# Engineering a minibinder against a Mobiluncus phosphoglycerate mutase family protein

The starting design is a 63-residue minibinder that lays its first and second helices against a helix and adjoining loop of the target, a phosphoglycerate mutase family protein from Mobiluncus.

Target sequence: MPKTLVMWRHGQTDYNKLQRIQGQIDIPLNETGIAQAREAAAGLARFPFTRVVSSPLGRAFDTAHALADRLGLSVEIDERLMERSFGDWEGLNATEIKAGWPDDFTSWRDFGDPDPEATKVELRHEVGLRVSQAYRDWADKIADGETILFVSHGSATSQGIVSLLGHDPAQWYGLHGLDNCHWAVIQSEHREPYWRIDSYNVGVSDTAVRA

Starting design: SAEVERLREEVFDLIYQHISVVSPELRREFLRIARKWRQGKRSAEEAIRKLREIIAEIRRLAQ

The predicted pose of the binder on its target:
Amino acid sequence: MPKTLVMWRHGQTDYNKLQRIQGQIDIPLNETGIAQAREAAAGLARFPFTRVVSSPLGRAFDTAHALADRLGLSVEIDERLMERSFGDWEGLNATEIKAGWPDDFTSWRDFGDPDPEATKVELRHEVGLRVSQAYRDWADKIADGETILFVSHGSATSQGIVSLLGHDPAQWYGLHGLDNCHWAVIQSEHREPYWRIDSYNVGVSDTAVRA
Amino acid sequence: SAEVERLREEVFDLIYQHISVVSPELRREFLRIARKWRQGKRSAEEAIRKLREIIAEIRRLAQ
């Protein structure tokens, strides 16, 4: 029986709503985000989770608790699940970034990475390495047939999954970030690349086929 | 300088067209050239020369 990894993005924050870069700034869930987490938790409760691992950032941690508390599970912390660091861009909107770093903004939008020396933005390659290593390490701690939840962020999750599947997120752009409180389901596989996507960017409305 | 802006746009277009052969390192070199020119640390003439070198290298790699 395969191991099942479920990757869940945190609920909405005011910075999501205002289209400001959060990165590793500890912006809390807003009222919509809290409601999203409660609603998504009802859909996710169908999985037989035995472990919940979260980014330490409050928006992810609080999202994790919406489900973990319902299931009687503790929330374990792994700092490798933190959002992509956006360095000097944290707190800024697109207009402010473009005004200060026009060429880096174009490079980020079109090719995924600005100059890390100029912006302090973490490379997609490095995000993929740290997040996928967290996925592998935790997967090694569970038995075949077990299901583990990871609660994290948009860039971290998409770049971590790309890396887990054996691609470099700095050169392979086939996955966009999850929507707030949407999740992906990844299963272990004995053939290369040893992991497969079962589903991607699933929301609670996708699980409610009758009503 | 209008010529610097035109060459900058040409480099972005070439990177877009040839993403598979343009290394992140070459892209970062381009970004440094553009940034130093915007900061006044590099003349328009010098920026033009360096951008033309980047364009030539991308075209060589795309062969």
């Amino acid at each position: 029986m395969p191991k099942t990894l479920v990757m869940w993005r945190h609920g909405q924050t005011d910075y999501n709503k205002l289209q400001r870069i959060q990165g590793q700034i500890d912006i809390p869930l807003n009222e919509t985000g809290i409601a999203q987490a409660r609603e998504a938790a009802a859909g996710l409760a169908r999985f037989p989770f035995t472990r919940v691992v979260s980014s330490p950032l409050g928006r992810a941690f609080d999202t994790a608790h919406a489900l973990a508390d319902r299931l009687g599970l503790s929330v374990e912390i792994d700092e490798r699940l933190m959002e992509r660091s956006f360095g000097d861009w944290e707190g800024l909107n697109a207009t402010e970034i473009k005004a200060g770093w026009p060429d880096d903004f174009t490079s980020w939008r079109d090719f995924g990475d600005p100059d890390p020396e100029a912006t302090k933005v973490e490379l997609r390659h490095e995000v993929g390495l740290r997040v996928s290593q967290a996925y592998r390490d935790w997967a090694d701690k569970i038995a075949d047939g077990e299901t583990i939840l990871f609660v994290s962020h948009g860039s971290a999750t998409s770049q971590g999954i790309v890396s887990l599947l054996g691609h470099d997120p700095a050169q392979w752009y086939g996955l966009h970030g999850l929507d707030n409180c949407h999740w992906a389901v990844i299963q272990s596989e004995h053939r290369e690349p040893y992991w497969r996507i079962d589903s991607y960017n699933v929301g609670v409305s996708d699980t409610a086929v009758r009503a | 300088s209008a010529e610097v802006e035109r060459l900058r746009e040409e480099v972005f277009d070439l990177i877009y067209q040839h993403i598979s052969v343009v290394s992140p390192e070459l892209r970062r070199e381009f970004l440094r050239i553009a940034r130093k020119w915007r900061q006044g640390k590099r003349s328009a003439e010098e920026a033009i020369r360096k951008l033309r070198e980047i364009i030539a290298e991308i075209r060589r790699l795309a062969q």

Every structure here is computed, and every verdict on binding is a prediction from the modeled interface, not a measurement.

Binder residues Phe12, Ile15, Tyr16, Ile19 and Arg27 gather around the target's Phe111. Nearby, binder Arg8 and Arg38 form salt bridges with target Asp103, while binder Arg35 pairs with target Asp104 and Asp115. Each step mutates the working design, meaning the best binder so far, and is judged against it.

Step 1. Computationally, the binder carrying p.Ala34Met and p.Arg42Met compares favorably with the starting design. Met34, in the second helix, rests against target Asp103 as alanine did, and loop position 42 makes no lasting contact before or after. Elsewhere, binder Arg8 gains a hydrogen bond to target Thr106, and binder Phe12 reaches target Ser107. The fit may be closer, but neither mutation can be credited alone. Both enter the working design.

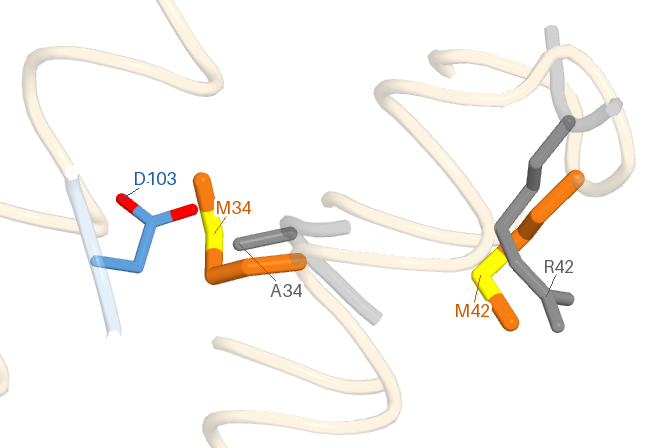
The p.Ala34Met and p.Arg42Met mutations with target Asp103, showing old side chains in gray, new ones in orange and target residues in blue. Dashes in these pictures mark polar contacts in a single prediction; the text counts only contacts that most of the models share.

Step 2. With p.Arg8Tyr and p.Ile15Phe, the variant is likely a poorer binder than the working design. In the first helix, Tyr8 hydrogen-bonds to target Asp103 but gives up arginine's salt bridge there and its bond to target Thr106. Phe15 still meets target Phe111. Binder Tyr16 and Arg28 gain contacts, while binder Phe12 and Met34 lose touch with Asp103. The missing charge is a plausible cause, though the mutations are not separated. Neither is kept.

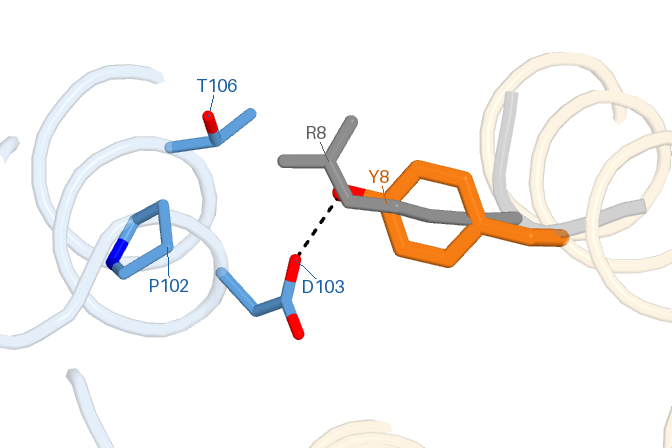
The p.Arg8Tyr mutation beside target Pro102, Asp103 and Thr106.

Step 3. For the p.Leu31Phe variant, we expect binding to be much weaker than the working design's. Leu31, in the second helix, nestles among target Asp103, Ser107, Pro114 and Asp115. Phenylalanine lies against target Thr106, Ser107 and Phe111 instead. New contacts appear around target Ala170, but binder Arg8 loses its salt bridge and hydrogen bond. The ring seems too bulky for leucine's niche, and Leu31 stays.

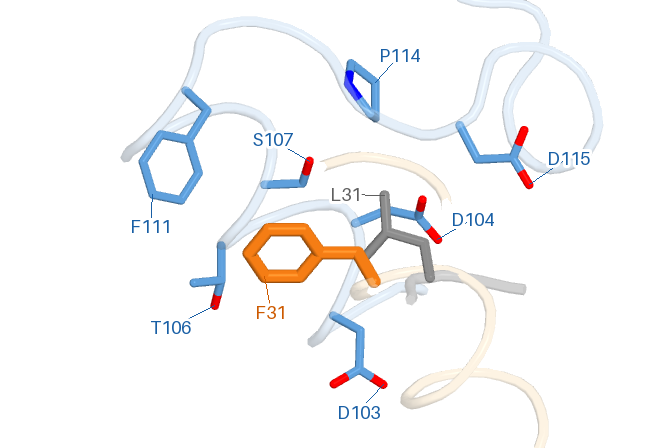
The p.Leu31Phe mutation among target residues including Asp103, Ser107, Phe111 and Asp115.

Step 4. The predicted result of p.Arg8Ile is a large loss in binding. Arginine ties the first helix to target Asp103 and Thr106, whereas the variant cannot be placed reliably on the target. Isoleucine's short, nonpolar side chain offers neither a charge nor a hydrogen bond, which probably accounts for the loss. The mutation is discarded.

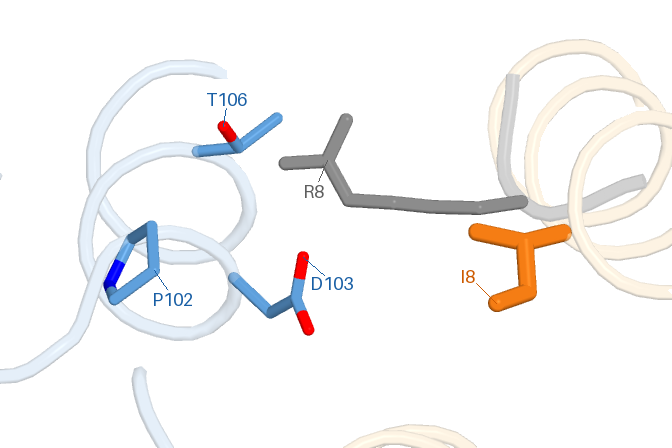
The p.Arg8Ile mutation with target Pro102, Asp103 and Thr106.

Step 5. If the binder acquires p.Phe12Thr, the complex is predicted to be far less stable. From the first helix, Phe12 spreads across target Asp103, Thr106, Ser107 and Phe111. With threonine, no dependable binding arrangement emerges, presumably because a small polar group cannot cover the same surface. Phe12 is retained.

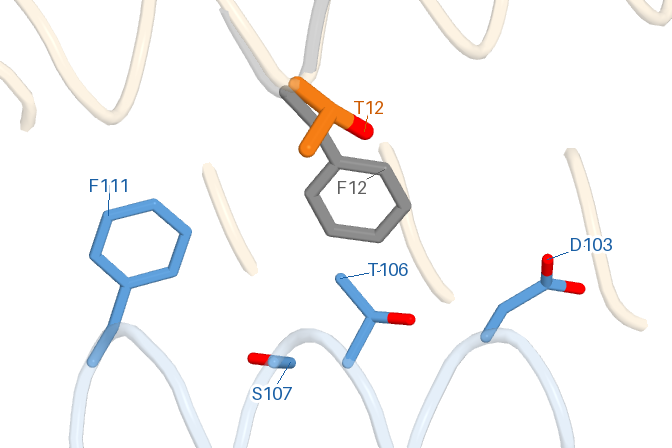
The p.Phe12Thr variant laid onto the earlier design's pose, with target Asp103, Thr106, Ser107 and Phe111.

Step 6. Against this target, the p.Arg35Tyr variant is modeled as a far worse binder than the working design. Arg35, in the second helix, pairs with Asp115 and leans on Ala118 in the target's loop. The variant's placement is uncertain, but an uncharged ring is likely a poor substitute beside aspartate. Arginine remains.

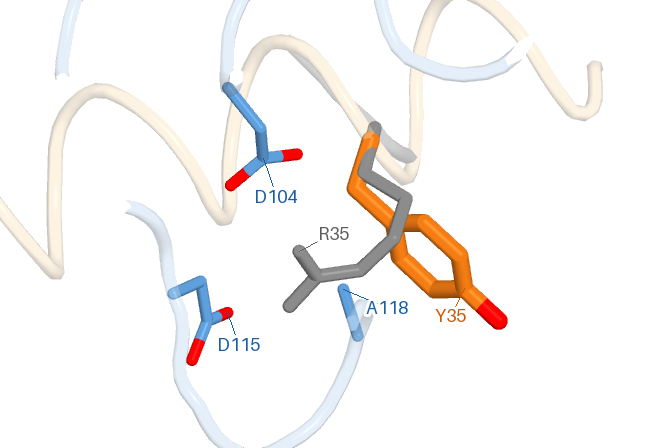
The p.Arg35Tyr variant superimposed on the earlier design's pose, near target Asp104, Asp115 and Ala118.

Step 7. Computationally, the binder carrying p.Arg35Ile compares very unfavorably with the working design. It too finds no convincing position on the target. Isoleucine could in principle suit target Ala118, but it cannot form a salt bridge to target Asp115, which suggests that nonpolar contact is not enough here. It is set aside.

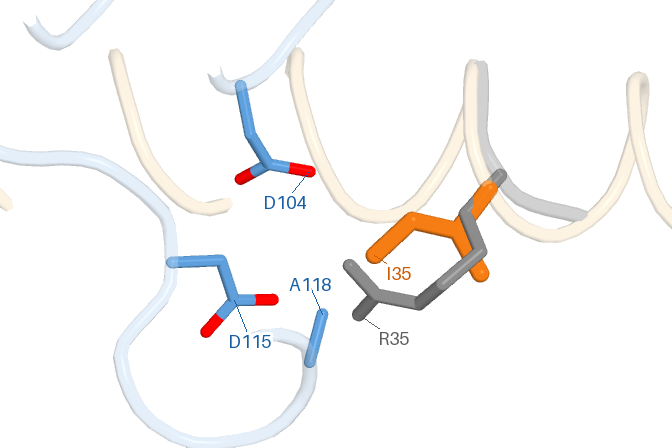
The p.Arg35Ile variant laid onto the earlier design's pose, near target Asp104, Asp115 and Ala118.

Step 8. Together, p.Arg8Gln and p.Arg32His likely make a much poorer binder than the working design. Gln8 hydrogen-bonds to target Asp103, without the salt bridge or the link to target Thr106. In the second helix, Arg32 only grazes target Asp115, and histidine holds no lasting contact. The loss fits the other results at position 8, although His32 may contribute. Both mutations are dropped.

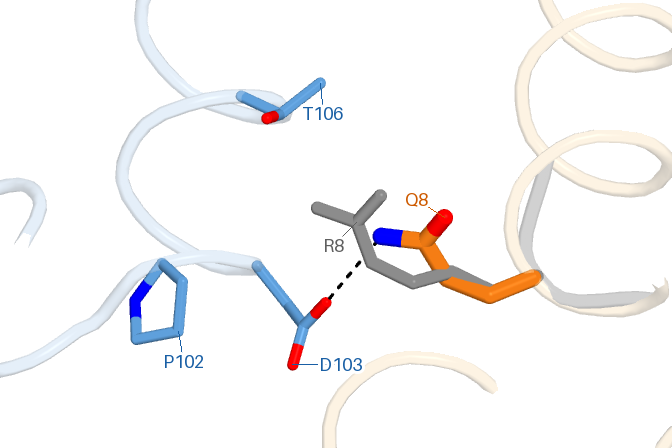
The p.Arg8Gln mutation beside target Pro102, Asp103 and Thr106.

Step 9. For the p.Arg35Lys variant, we expect far weaker binding than the working design's. Lysine keeps the positive charge yet loses the contacts with target Asp115 and Ala118, and the binder shifts position. Charge alone therefore appears insufficient. Arginine's longer reach and flat guanidinium group, well shaped for a carboxylate, may be what matters. Arg35 is kept.

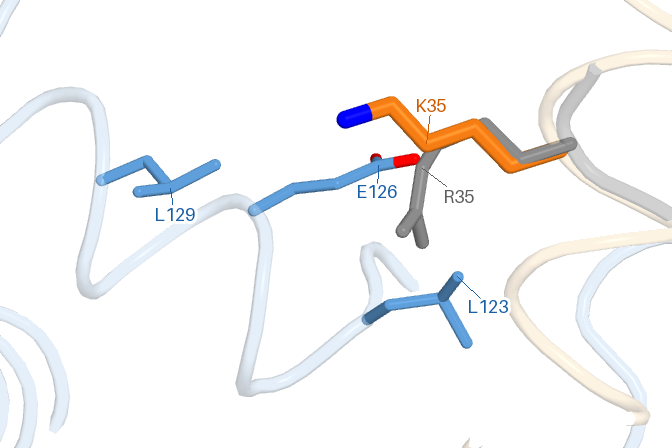
The p.Arg35Lys mutation with the old binder laid onto the new pose, showing target Leu123, Glu126 and Leu129.

Step 10. The binding prediction for p.Phe12Ile is a large loss. Where phenylalanine spans the target helix from Asp103 to Phe111, isoleucine leaves the complex without a trustworthy structure. Because isoleucine is also hydrophobic, size and shape probably count here as well. The working design is unchanged.

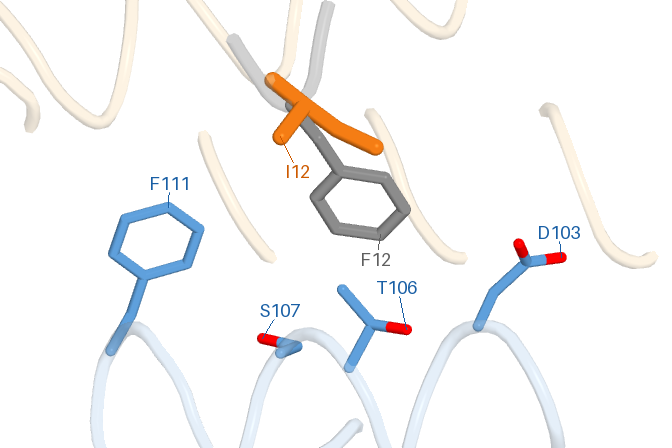
The p.Phe12Ile mutation with target Asp103, Thr106, Ser107 and Phe111.

Step 11. If the binder acquires p.Ile19Tyr and p.Leu31Phe, the complex is expected to be much less stable. Ile19, in a binder loop, touches target Phe111, and Leu31 bridges the target's helix and loop. Enlarging both leaves the binding arrangement unresolved. Since p.Leu31Phe is costly alone in step 3, the effect of Tyr19 remains unknown. Neither is carried forward.

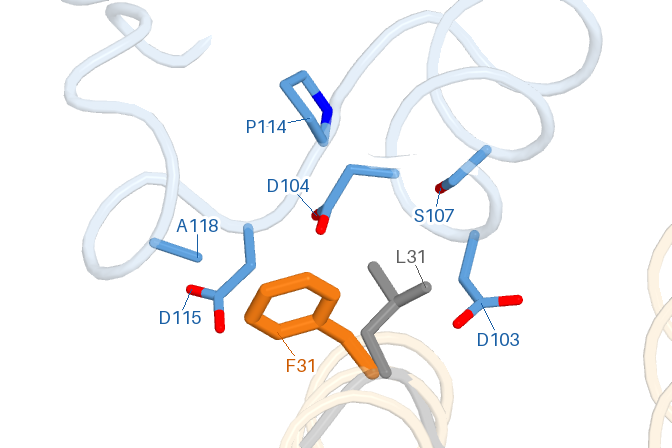
The p.Leu31Phe site with the variant laid onto the earlier design's pose, near target Asp103, Ser107, Pro114 and Asp115.

Step 12. The p.Pro24Gln variant is modeled as about as good a binder as the working design. Pro24, early in the second helix, just brushes target Gln171, whereas glutamine hydrogen-bonds to target Asp113. Such a bond may do little more than replace bonds to water, which would explain the lack of benefit. Pro24 stays.

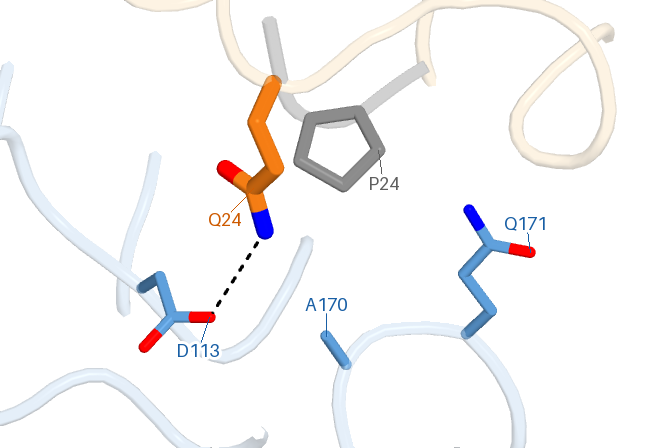
The p.Pro24Gln mutation with target Asp113, Ala170 and Gln171.

Step 13. Computationally, the binder carrying p.Glu5Leu compares favorably with the working design. Neither side chain at this first-helix position holds a contact with the target, so contacts do not explain the gain. Leucine may steady the helix, or removing a negative charge may ease the approach to an acidic surface. Leu5 joins the working design.

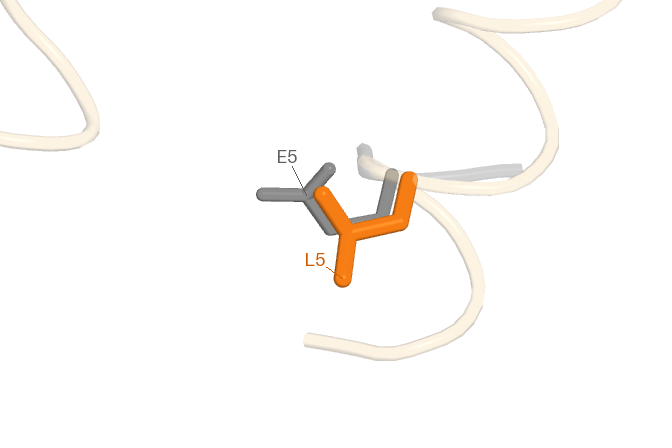
The p.Glu5Leu mutation, with no target residue close enough to be drawn.

Step 14. With p.Ser20Phe and p.Arg38Pro, the variant is likely a far poorer binder than the working design. Ser20, in a binder loop, scarcely reaches target Gln171, while Arg38 lies against target Pro102 and pairs with target Asp103. The variant has no reliable placement. Proline removes the charge and may distort the second helix, making it the likelier cause, though neither mutation is tested alone. Both are rejected.

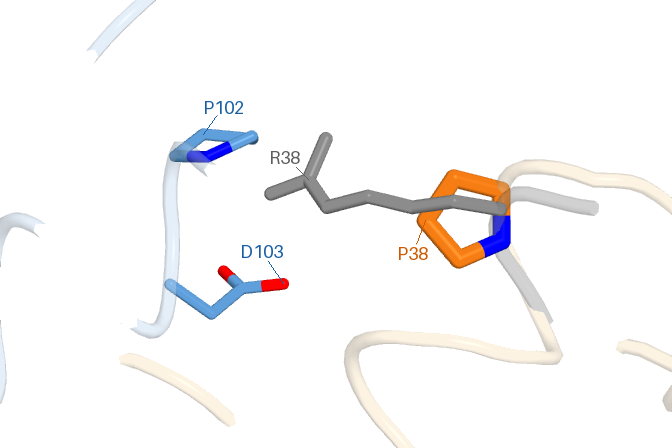
The p.Arg38Pro site with the variant laid onto the earlier design's pose, beside target Pro102 and Asp103.

Step 15. For the p.Phe12Leu variant, we expect binding to be much weaker than the working design's. Leucine keeps hold of target Thr106 and Phe111 but no longer reaches target Asp103 or Ser107. An added contact between binder Leu31 and target Pro114 does not compensate. Taken with threonine and isoleucine, this points to a need for the broad aromatic ring, which is retained.

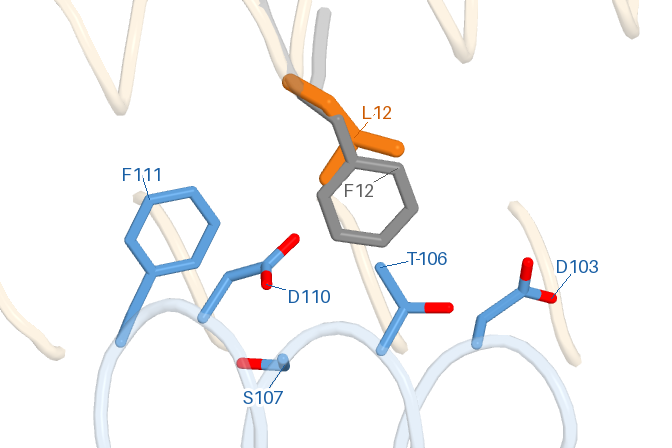
The p.Phe12Leu mutation with target Asp103, Thr106, Ser107, Asp110 and Phe111.

Step 16. The binding prediction for p.Arg28Tyr is a gain. Arg28, in the second helix, touches only target Pro116, whereas tyrosine lies along target Pro114, Asp115 and Pro116. Aromatic rings sit well against prolines, which plausibly explains the improvement. Binder Arg8 also regains packing against target Asp103, and binder Arg27 a hydrogen bond to target Ser107, although binder Arg35 lets go of target Ala118. Tyr28 is adopted.

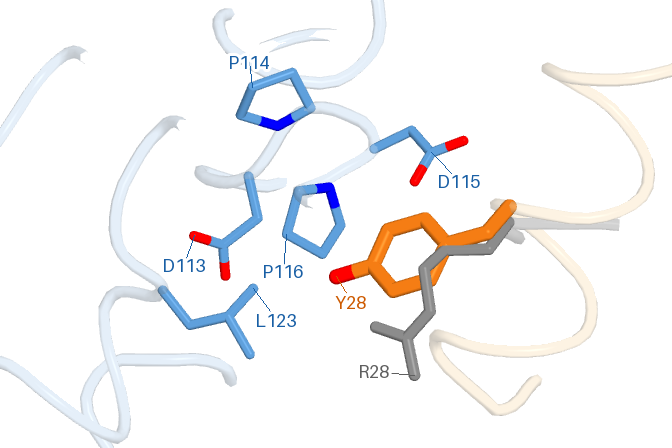
The p.Arg28Tyr mutation with target Asp113, Pro114, Asp115, Pro116 and Leu123.

The best design overall carries p.Glu5Leu, p.Arg28Tyr, p.Ala34Met and p.Arg42Met. It is predicted to bind far better than the starting design, and its interface is modeled with confidence.

Final design: SAEVLRLREEVFDLIYQHISVVSPELRYEFLRIMRKWRQGKMSAEEAIRKLREIIAEIRRLAQ

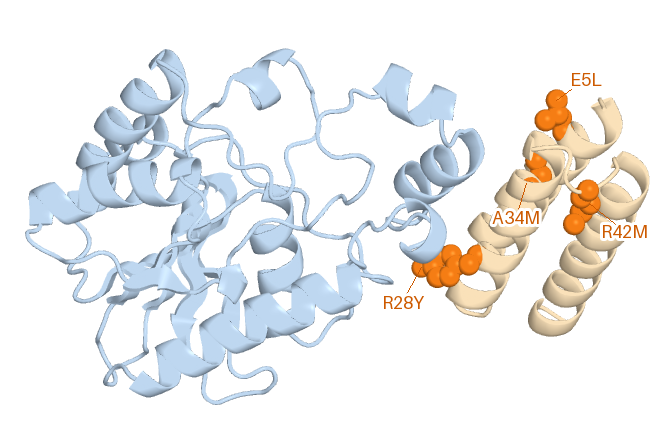
The whole final complex, with the target in pale blue, the binder in pale orange and the side chains that differ from the start as orange spheres.

For this target, the predictions favor arginines facing the aspartates: binder Arg8 and Arg38 at target Asp103, and binder Arg35 at target Asp104 and Asp115. The case is firmest at positions 8 and 35, where single mutations isolate the effect. They also favor aromatic rings at binder positions 12 and 28, with phenylalanine across the target helix and tyrosine along its proline-rich loop. A leucine fits at binder position 31, and binder Ile15, Tyr16, Ile19 and Arg27 complete the packing around target Phe111. The binder's Leu5 and its Met34 and Met42 pair are favored for less certain reasons.

The predictions argue against neutral side chains at binder position 8, smaller nonaromatic ones at 12, a bulky ring at 31, replacing Arg35 even with lysine, and probably proline at 38. An extra hydrogen bond at the rim, as at position 24, need not improve predicted binding.